Designing a nanobody against a BolA family transcriptional regulator

The surface covered by this nanobody was a patch of helices and loops on a BolA family transcriptional regulator from Gammaproteobacteria. It presented acidic side chains and exposed backbone beside nonpolar leucine and isoleucine residues.

Target sequence: MNSRIDIIEQILRQELNIHELIIEDEGHLHKGHKPAKEGKMHLRISIVSDDFIDSSPIQRHQIIYSLLAEFLKDELHALSLELKTIEEMGVD

Starting nanobody: QVQLVESGGGLVQAGGSLRLSCTASGYISRFNKLAWYRQAPGKERELVAAILPGGVKIYADSVKGRFTISRDNTKNTVSLQMDSLKPEDTAVYYCNARERRRGGGSPESFWGQGTQVTVSS

Computed backbone of the complex, before any changes:
Amino acid sequence: MNSRIDIIEQILRQELNIHELIIEDEGHLHKGHKPAKEGKMHLRISIVSDDFIDSSPIQRHQIIYSLLAEFLKDELHALSLELKTIEEMGVD
Amino acid sequence: QVQLVESGGGLVQAGGSLRLSCTASGYISRFNKLAWYRQAPGKERELVAAILPGGVKIYADSVKGRFTISRDNTKNTVSLQMDSLKPEDTAVYYCNARERRRGGGSPESFWGQGTQVTVSS
């Protein structure tokens, strides 16, 4: 059985033409010493994709929220997003 | 090869309605973006409406509340319902589709030949 993060990555890669994808699980940073508490995740997801070219920042969030709707309902406490096109990637 | 064929354009009086339709060769589900663009004479092509990944619908501010984009996977079509038409909506309307599951580079998109919409005052 794939982990929940592996499933999230699979959904994103199937639906978006991704140049770069980073998923960080931040739940342990905020929950102290209860690693299995509630089982819900705090994720930071960074995506670079030219599928975002025609989208405002709000619309980019809407895309991700729609793709991950089941996880937002039951599996996520928090979701932080950084969503860029290839042209918007930092040169630094 | 992907082919997109628009239909439903024509001449209509201001305040009227038209419904554009675009039929794709193969299955429309292969695309992660379906969109309508328009281009008036002397102007750049502009986005009118799109269905983005996750089924998210977006509209240009100039058409919000008047235009509705929809898709029908059974009929393999994407449609644009255009209500309360204005003379400034006069343009050639183009269907656009972008492929799903391309690698990290720029995705390939496909265009129809366009259908003329003319709104008379």
């Amino acid at each position: 059985m794939n982990s929940r993060i592996d499933i999230i990555e699979q959904i994103l890669r199937q639906e978006l033409n991704i140049h770069e994808l980073i998923i960080e699980d931040e739940g342990h940073l905020h929950k102290g010493h209860k690693p299995a508490k509630e089982g819900k995740m705090h994720l930071r997801i960074s995506i670079v994709s030219d599928d975002f070219i025609d989208s405002s920042p709000i619309q980019r969030h809407q895309i991700i929220y729609s793709l991950l709707a089941e996880f937002l309902k039951d599996e996520l406490h928090a979701l932080s997003l950084e969503l860029k096109t290839i042209e918007e990637m930092g040169v630094d | 090869q992907v082919q997109l064929v628009e239909s439903g354009g024509g001449l209509v009086q201001a305040g009227g309605s038209l419904r554009l339709s675009c039929t794709a060769s193969g299955y429309i589900s292969r695309f992660n973006k379906l969109a309508w663009y328009r281009q008036a004479p002397g102007k750049e092509r502009e986005l009118v409406a799109a269905i983005l990944p996750g089924g998210v619908k977006i509209y240009a501010d100039s058409v919000k509340g008047r235009f509705t984009i929809s898709r029908d996977n059974t009929k393999n079509t994407v449609s644009l319902q255009m209500d309360s038409l204005k003379p400034e909506d006069t343009a050639v309307y183009y269907c656009n589709a972008r492929e799903r599951r391309r690698g990290g580079g720029s995705p390939e998109s496909f265009w129809g030949q366009g259908t003329q919409v003319t709104v008379s005052s």

Every structure and binding outcome described here was computed, not measured. Residues are numbered sequentially along each chain, without an antibody numbering scheme. Each step mutated the best design so far, called the reference, and was compared with it.

Step 1 put leucine in place of Ile58, a CDR2 residue that rested against the target's Gln59. The variant was predicted to bind more weakly. Leucine lay against the target's Asp54 instead, and the binder's Asn32, Pro53 and Arg98 lost contacts, suggesting that the different branching disturbed the fit of this pose.

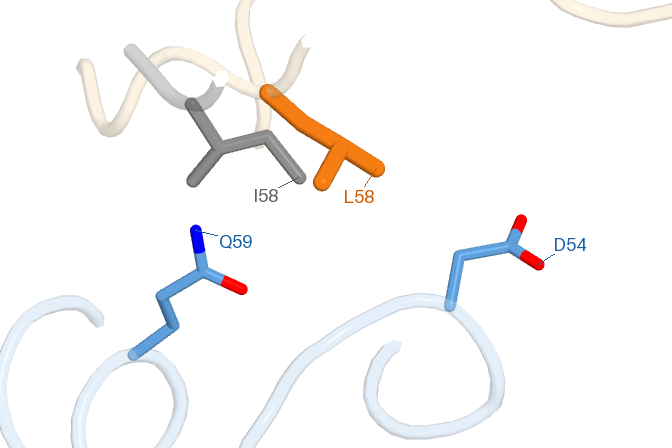
Leucine (orange) in place of Ile58 (gray), with the target's Asp54 and Gln59 (blue). The close-ups each come from a single predicted structure, whose polar contacts are dashed; the text goes by what most predictions agree on, which may be fewer bonds.

Step 2 tried asparagine in place of Lys33 in CDR1, which formed a salt bridge with the target's Asp54. This gave a poorer predicted binder, with no reliable placement on the target. A shorter, neutral side chain probably served the acidic loop less well.

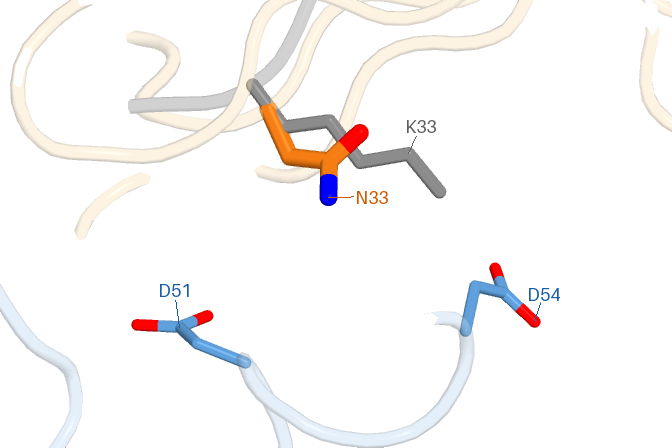
Asparagine in place of Lys33, with the target's Asp51 and Asp54.

Step 3 put lysine in place of both Arg101 and Gly104 in CDR3. The arginine's backbone hydrogen-bonded to the target's Asn17, while the glycine grazed the target's Ile18, His19 and Ile86. Predicted binding was about the same, and the reference stayed. Lys101 kept the backbone bond, which needs no particular side chain, Lys104 found no lasting partner, and the binder's Gly54 lost its bond to the target's Ser66.

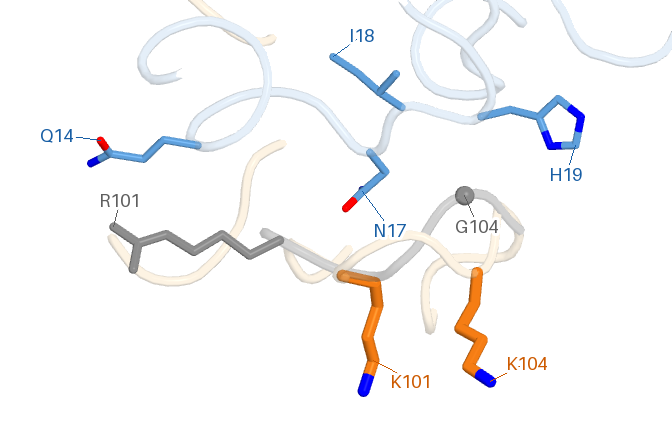
Lysine in place of Arg101 and Gly104, with the target's Gln14, Asn17, Ile18 and His19.

Step 4 combined valine in place of Asn32 in CDR1 with isoleucine in place of Arg100 in CDR3. Asn32 hydrogen-bonded to the target's Asp51 and Glu15 backbone, and Arg100 formed a salt bridge with that glutamate. The pair was predicted to bind much more weakly and gave no dependable pose. Nonpolar side chains cannot make such bonds, though either mutation could have been responsible.

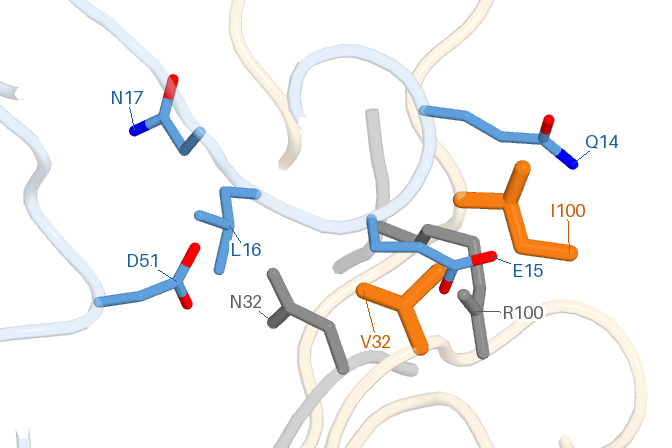
Valine in place of Asn32 and isoleucine in place of Arg100, with target residues including Glu15 and Asp51.

Step 5 put glutamine in place of Lys33, the partner of the target's Asp54, and leucine in place of Arg102, a CDR3 residue without a consistent contact. The result was a far poorer predicted binder whose position was uncertain. Losing the lysine's charge was again a plausible cause, although the leucine may have contributed.

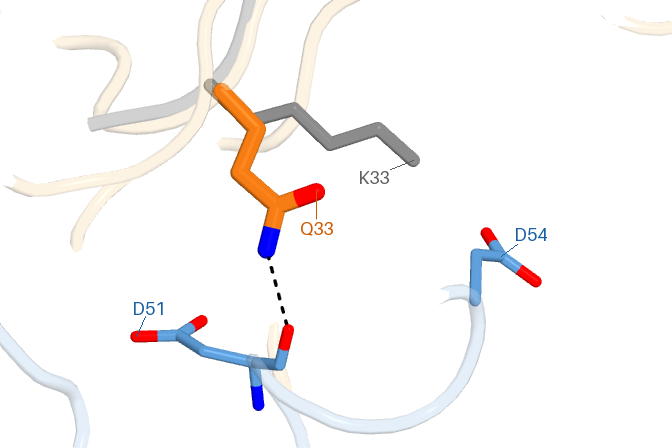
Glutamine in place of Lys33, with the target's Asp51 and Asp54.

Step 6 introduced serine in place of Gly54 in CDR2, whose backbone bonded to the target's Ser66, and glutamate in place of Gly105 in CDR3, which had no regular partner. This design was predicted to bind more tightly and became the reference. The pose shifted, and Ser54 hydrogen-bonded to the target's Glu15 through backbone and side chain. The binder's Lys33 exchanged its salt bridge for bonds to the backbone of the target's Asp51 and Ile53, while the binder's Pro53 left the target's Leu16 and Ile63. Glu105 remained unengaged, so the serine hydroxyl seemed the likelier cause, but it was not tested alone.

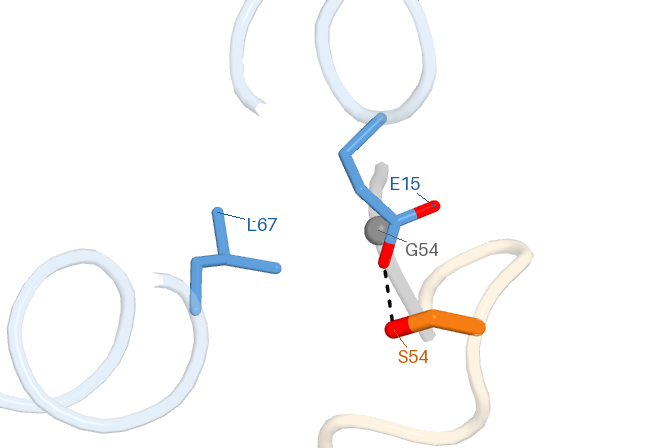
Serine in place of Gly54, with the old binder laid onto the new pose beside the target's Glu15 and Leu67.

Step 7 tried alanine in place of Pro107 in CDR3, which by now only brushed the target's Asn17. It was a better predicted binder and was carried forward. Alanine touched Asn17 just as lightly, but the neighbouring Ser106 recovered a hydrogen bond to the target's Asp50. Removing the proline ring may have let the loop settle differently.

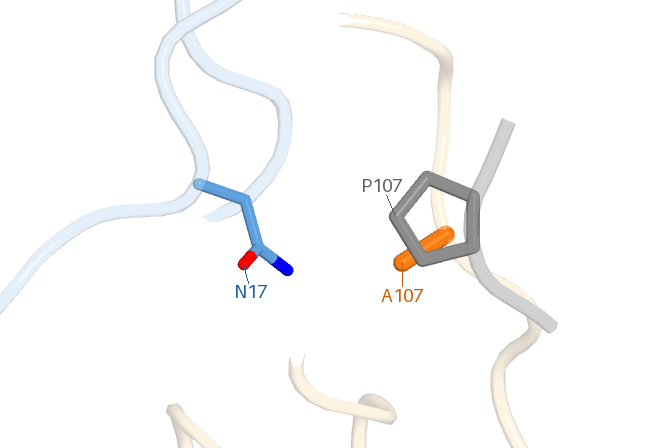
Alanine in place of Pro107, with the target's Asn17.

Step 8 put aspartate in place of Asn32 and arginine in place of Pro53 in CDR2. Asn32 bonded to the target's Glu15 backbone and Asp51 while lying against its Leu16 and Asn17, and Pro53 leaned on the same glutamate. The variant was predicted to bind far more weakly. No trustworthy pose emerged, and this step alone could not separate the mutations.

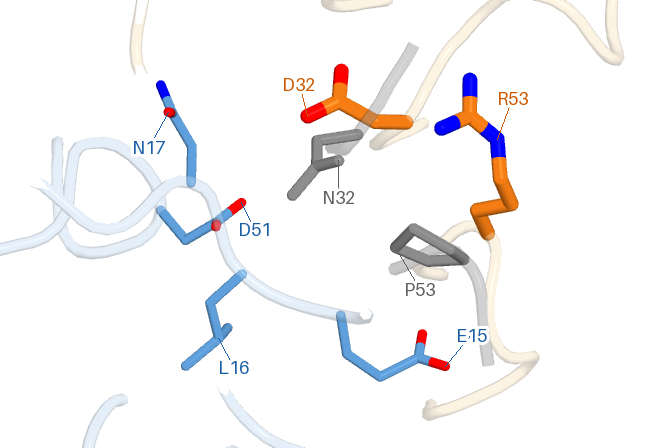
Aspartate in place of Asn32 and arginine in place of Pro53, with the target's Glu15, Leu16, Asn17 and Asp51.

Step 9 isolated aspartate in place of Asn32, between the target's Glu15 and Asp51. It was a much poorer predicted binder, again without a settled pose. Aspartate has nearly the shape of asparagine, but it lacks the amide hydrogen-bond donor, and its charge was probably repelled by these acidic neighbours.

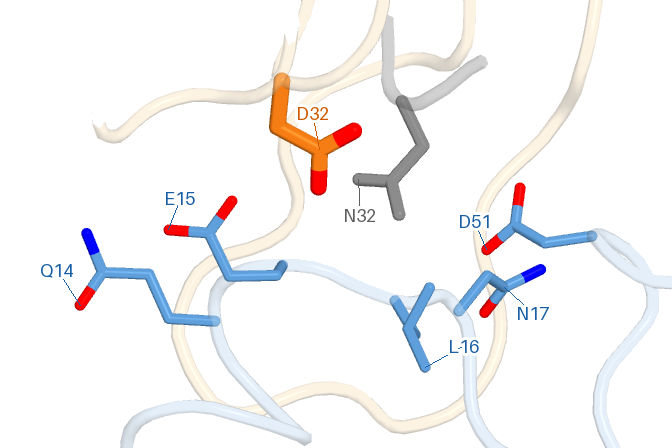
Aspartate in place of Asn32, with target residues including Glu15 and Asp51.

Step 10 paired arginine in place of Pro53, which touched the target's Glu15, with leucine in place of Ile58, now against the target's Gln59 and Ile63. The pair was predicted to bind more weakly. Leucine kept those contacts, and arginine formed a salt bridge with Glu15 and bonded to the target's Gln14 backbone. However, the binder's Ser54 lost its backbone bond to Glu15, so the new pairing may have come at the expense of the loop's fit.

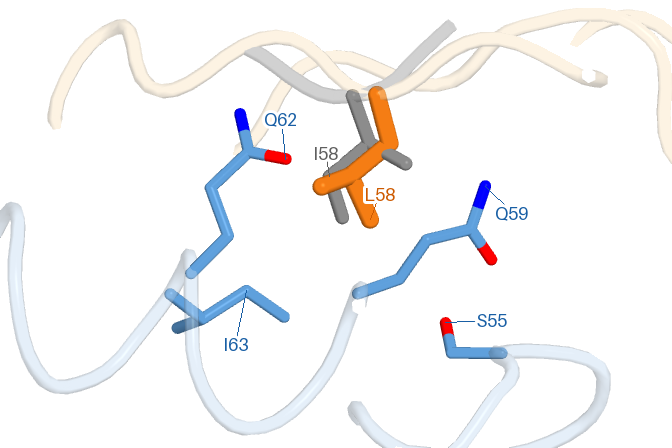
Leucine in place of Ile58, with the target's Ser55, Gln59, Gln62 and Ile63.

Step 11 put tryptophan in place of Val56 in CDR2 and tyrosine in place of Arg100. Valine nestled against the target's helical Ile63, Ser66 and Leu67, and arginine bonded to the target's Gln14 backbone. A far poorer predicted binder resulted, and it could not be placed reliably. Tryptophan may have crowded the helix, or the arginine's bond may have been missed.

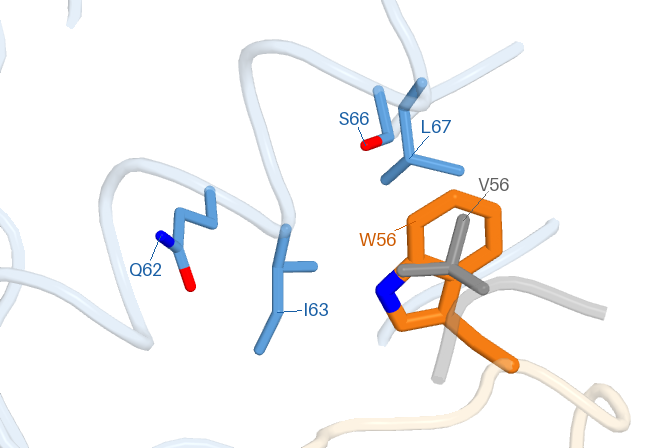
Tryptophan in place of Val56, with the target's Gln62, Ile63, Ser66 and Leu67.

Step 12 tested only arginine in place of Pro53, beside the target's Glu15. The design was predicted to bind much more weakly. Arginine reached the target's Gln14 backbone without forming a salt bridge, and the bond to the target's Asp50 passed from the binder's Ser106 to its Ala107 backbone, as it also had in step 10. The setback had been smaller there, so the effect of Leu58 apparently depended on context.

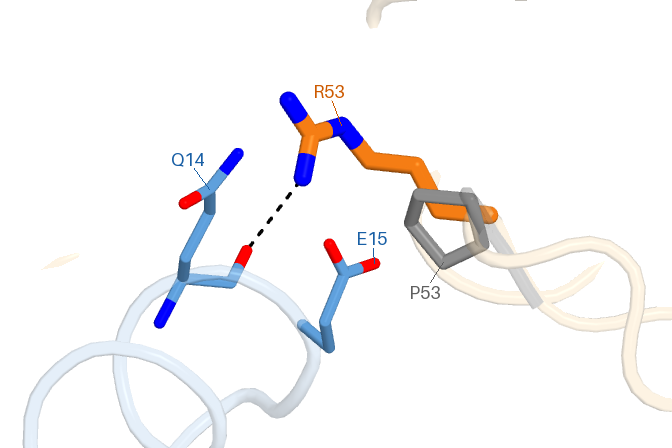
Arginine in place of Pro53, with the target's Gln14 and Glu15.

Step 13 put serine in place of Pro53, at the same contact with the target's Glu15. This was a far poorer predicted binder with no well-defined pose. Since both a small and a large replacement fared badly, proline probably mattered for holding CDR2 in shape.

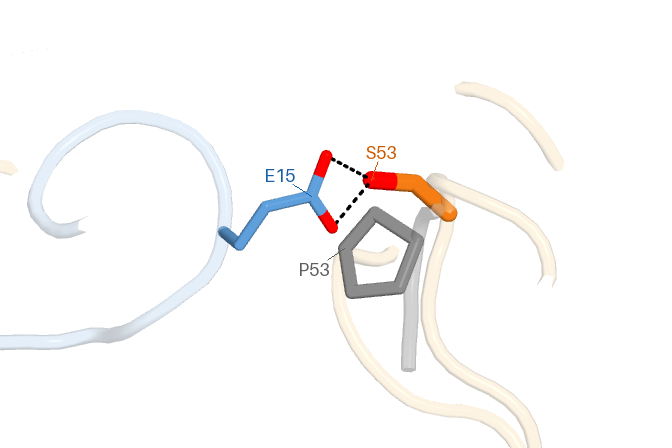
Serine in place of Pro53, with the target's Glu15.

Step 14 combined alanine in place of Ile58, which lay on the target's Gln59 and Ile63, with phenylalanine in place of Arg101, whose backbone bonded to the target's Asn17. The variant was predicted to bind far more weakly. Yet those contacts survived, phenylalanine added packing against Asn17, and the binder's Leu47 met the target's Ser55. The contacts did not explain this result.

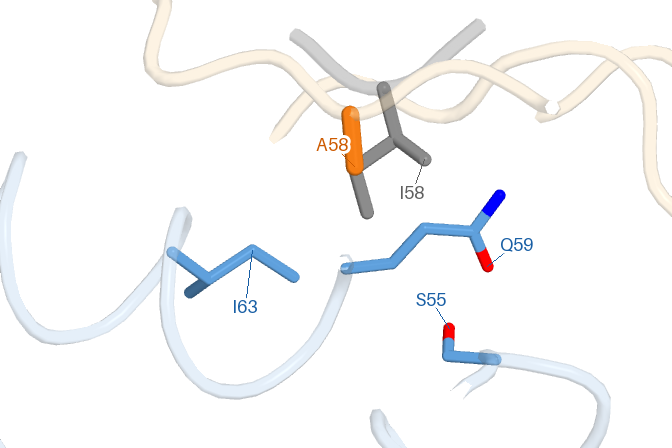
Alanine in place of Ile58, with the target's Ser55, Gln59 and Ile63.

Step 15 put arginine in place of Ile58, on the target's Gln59 and Ile63, and glycine in place of Ser106, the CDR3 partner of the target's Asp50. It produced a much poorer predicted binder whose placement was unresolved. A charge may have suited the partly nonpolar helix face badly, while glycine removed a hydroxyl and may have loosened CDR3.

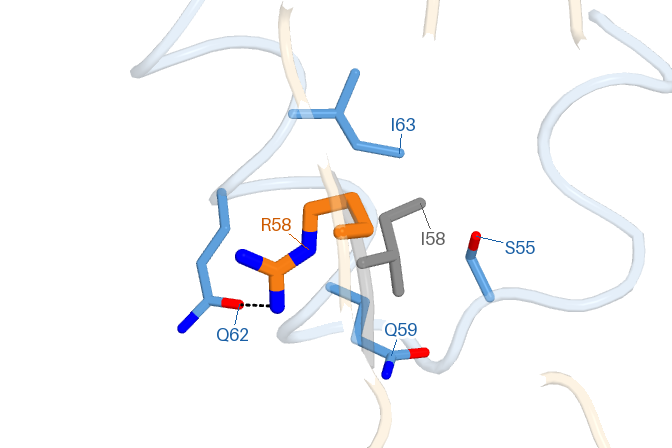
Arginine in place of Ile58, with the target's Ser55, Gln59, Gln62 and Ile63.

Step 16 tried tryptophan in place of Ile58, on that same helix face, and serine in place of Gly104, whose backbone now bonded to the target's His19. The design was predicted to bind more tightly and became the reference. Tryptophan retained the packing on the target's Gln59 and Ile63 and hydrogen-bonded to its Ser55, whereas Ser104 made no persistent contact. The binder's Asn32 and Leu52 gained packing on the target's Glu15 and Leu67, respectively, although Asn32 and Ser106 lost their bonds to the target's aspartates. A broad ring bearing a hydrogen-bond donor plausibly suited this mixed surface, but its effect was not separated from the serine's.

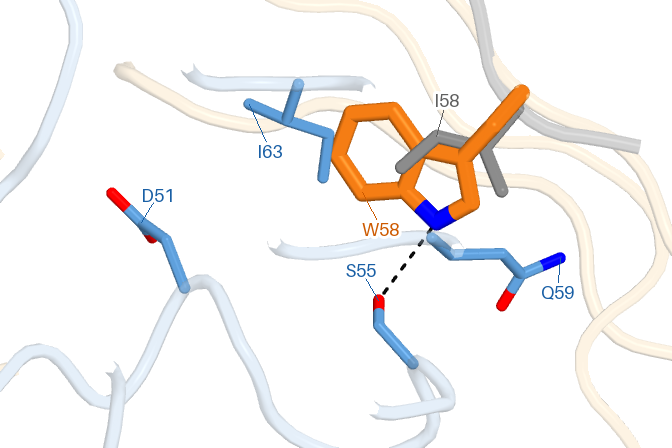
Tryptophan in place of Ile58, with the target's Asp51, Ser55, Gln59 and Ile63.

Step 17 put lysine in place of Ser54, which hydrogen-bonded to the target's Glu15. The mutant was predicted to bind much more weakly and had no convincing pose. Despite its complementary charge, lysine was perhaps too long for a position that had accommodated glycine and serine.

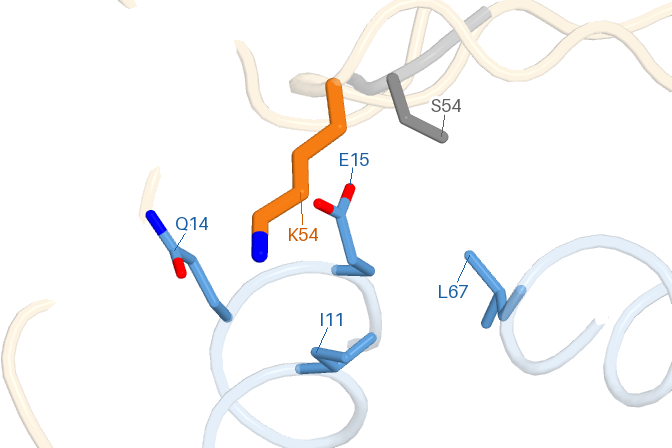
Lysine in place of Ser54, with the target's Ile11, Gln14, Glu15 and Leu67.

Step 18 introduced histidine in place of Asn32 and lysine in place of Arg100. Asn32 bonded to the target's Glu15 backbone and lay along Glu15 to Asn17, while Arg100 bonded to the target's Gln14 backbone. This was a poorer predicted binder. Histidine kept the backbone bond and reached the target's Asp51 but left Asn17, and lysine bonded to the backbone of the target's Arg13, Gln14 and Leu16. The binder's Lys33, Leu52 and Pro53 lost contacts, which may have outweighed the new bonds.

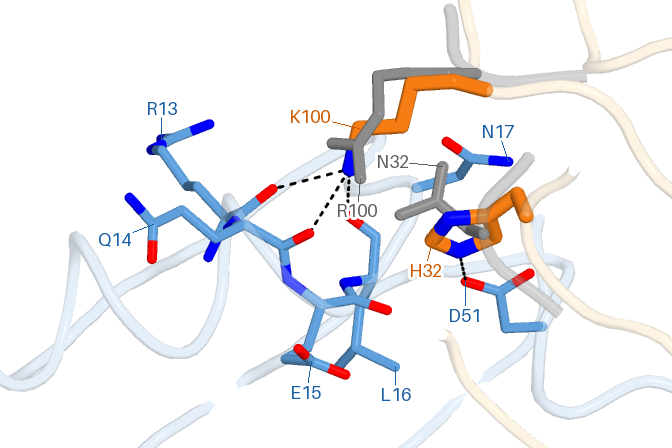
Histidine in place of Asn32 and lysine in place of Arg100, with the target's Arg13 to Asn17 and Asp51.

Step 19 put isoleucine in place of Val56, against the target's Ile63, Ser66 and Leu67, and serine in place of Arg98 in CDR3, which lay over the target's Asp50 and formed a salt bridge with its Asp51. The pair was predicted to bind far more weakly. The pose moved, leaving isoleucine and serine only skimming the target's Glu15 and Asn17, respectively, and the binder's Asn32 lost packing. Either the added bulk or the missing charge could have displaced the binder.

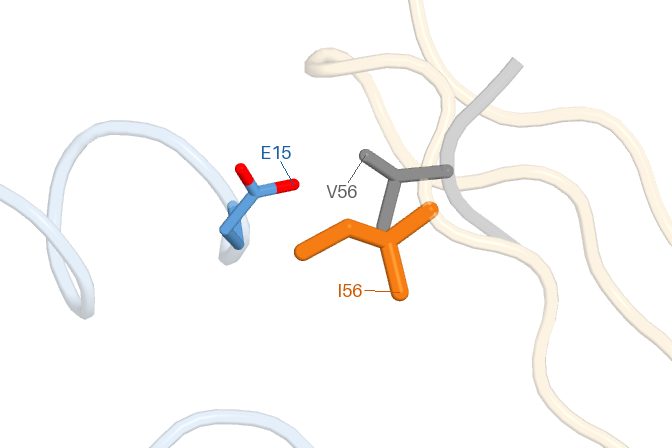
Isoleucine in place of Val56, with the old binder laid onto the new pose beside the target's Glu15.

The best design came from step 16 and was a far better predicted binder than the start, with a confidently modelled interface. It carried serine in place of Gly54, tryptophan in place of Ile58, serine in place of Gly104, glutamate in place of Gly105 and alanine in place of Pro107.

Final nanobody: QVQLVESGGGLVQAGGSLRLSCTASGYISRFNKLAWYRQAPGKERELVAAILPSGVKWYADSVKGRFTISRDNTKNTVSLQMDSLKPEDTAVYYCNARERRRGSESAESFWGQGTQVTVSS

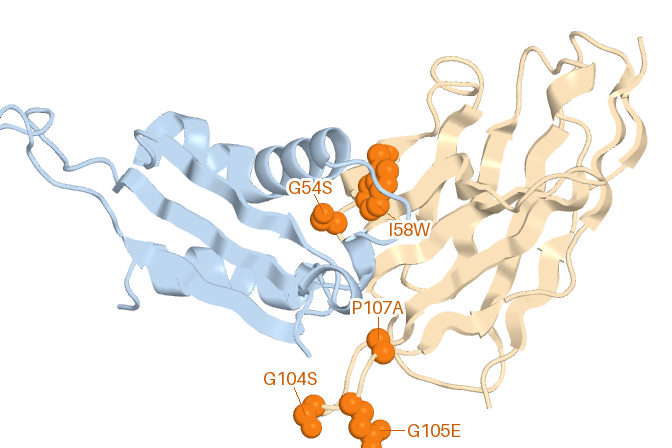
The final complex, with the target pale blue, the binder pale orange and the side chains that differ from the start as orange spheres.

The predictions favored a binder that matched three parts of this target. Along the target's Gln14 to Asn17, they preferred a neutral amide at binder position 32, proline at 53 and a small hydrogen-bonding residue at 54, supported by CDR3 bonds involving backbone atoms. At the acidic stretch from the target's Asp50 to Asp54, they favored keeping the binder's positive Lys33 and probably Arg98, with framework Tyr37 and Leu47 alongside. Against the target's helix from Gln59 to Leu67, the preferred binder offered nonpolar Leu52 and Val56 and the broad ring of Trp58. Alanine was favored over proline at binder position 107, on the edge of the interface.

The clearest things to avoid in the binder were a negative charge at 32, loss of the charge at 33, replacement of the proline at 53 and a long side chain at 54. Larger residues at 56, and alanine or arginine at 58, were also disfavored, though only in paired mutations. An added salt bridge or hydrogen bond did not by itself ensure tighter predicted binding.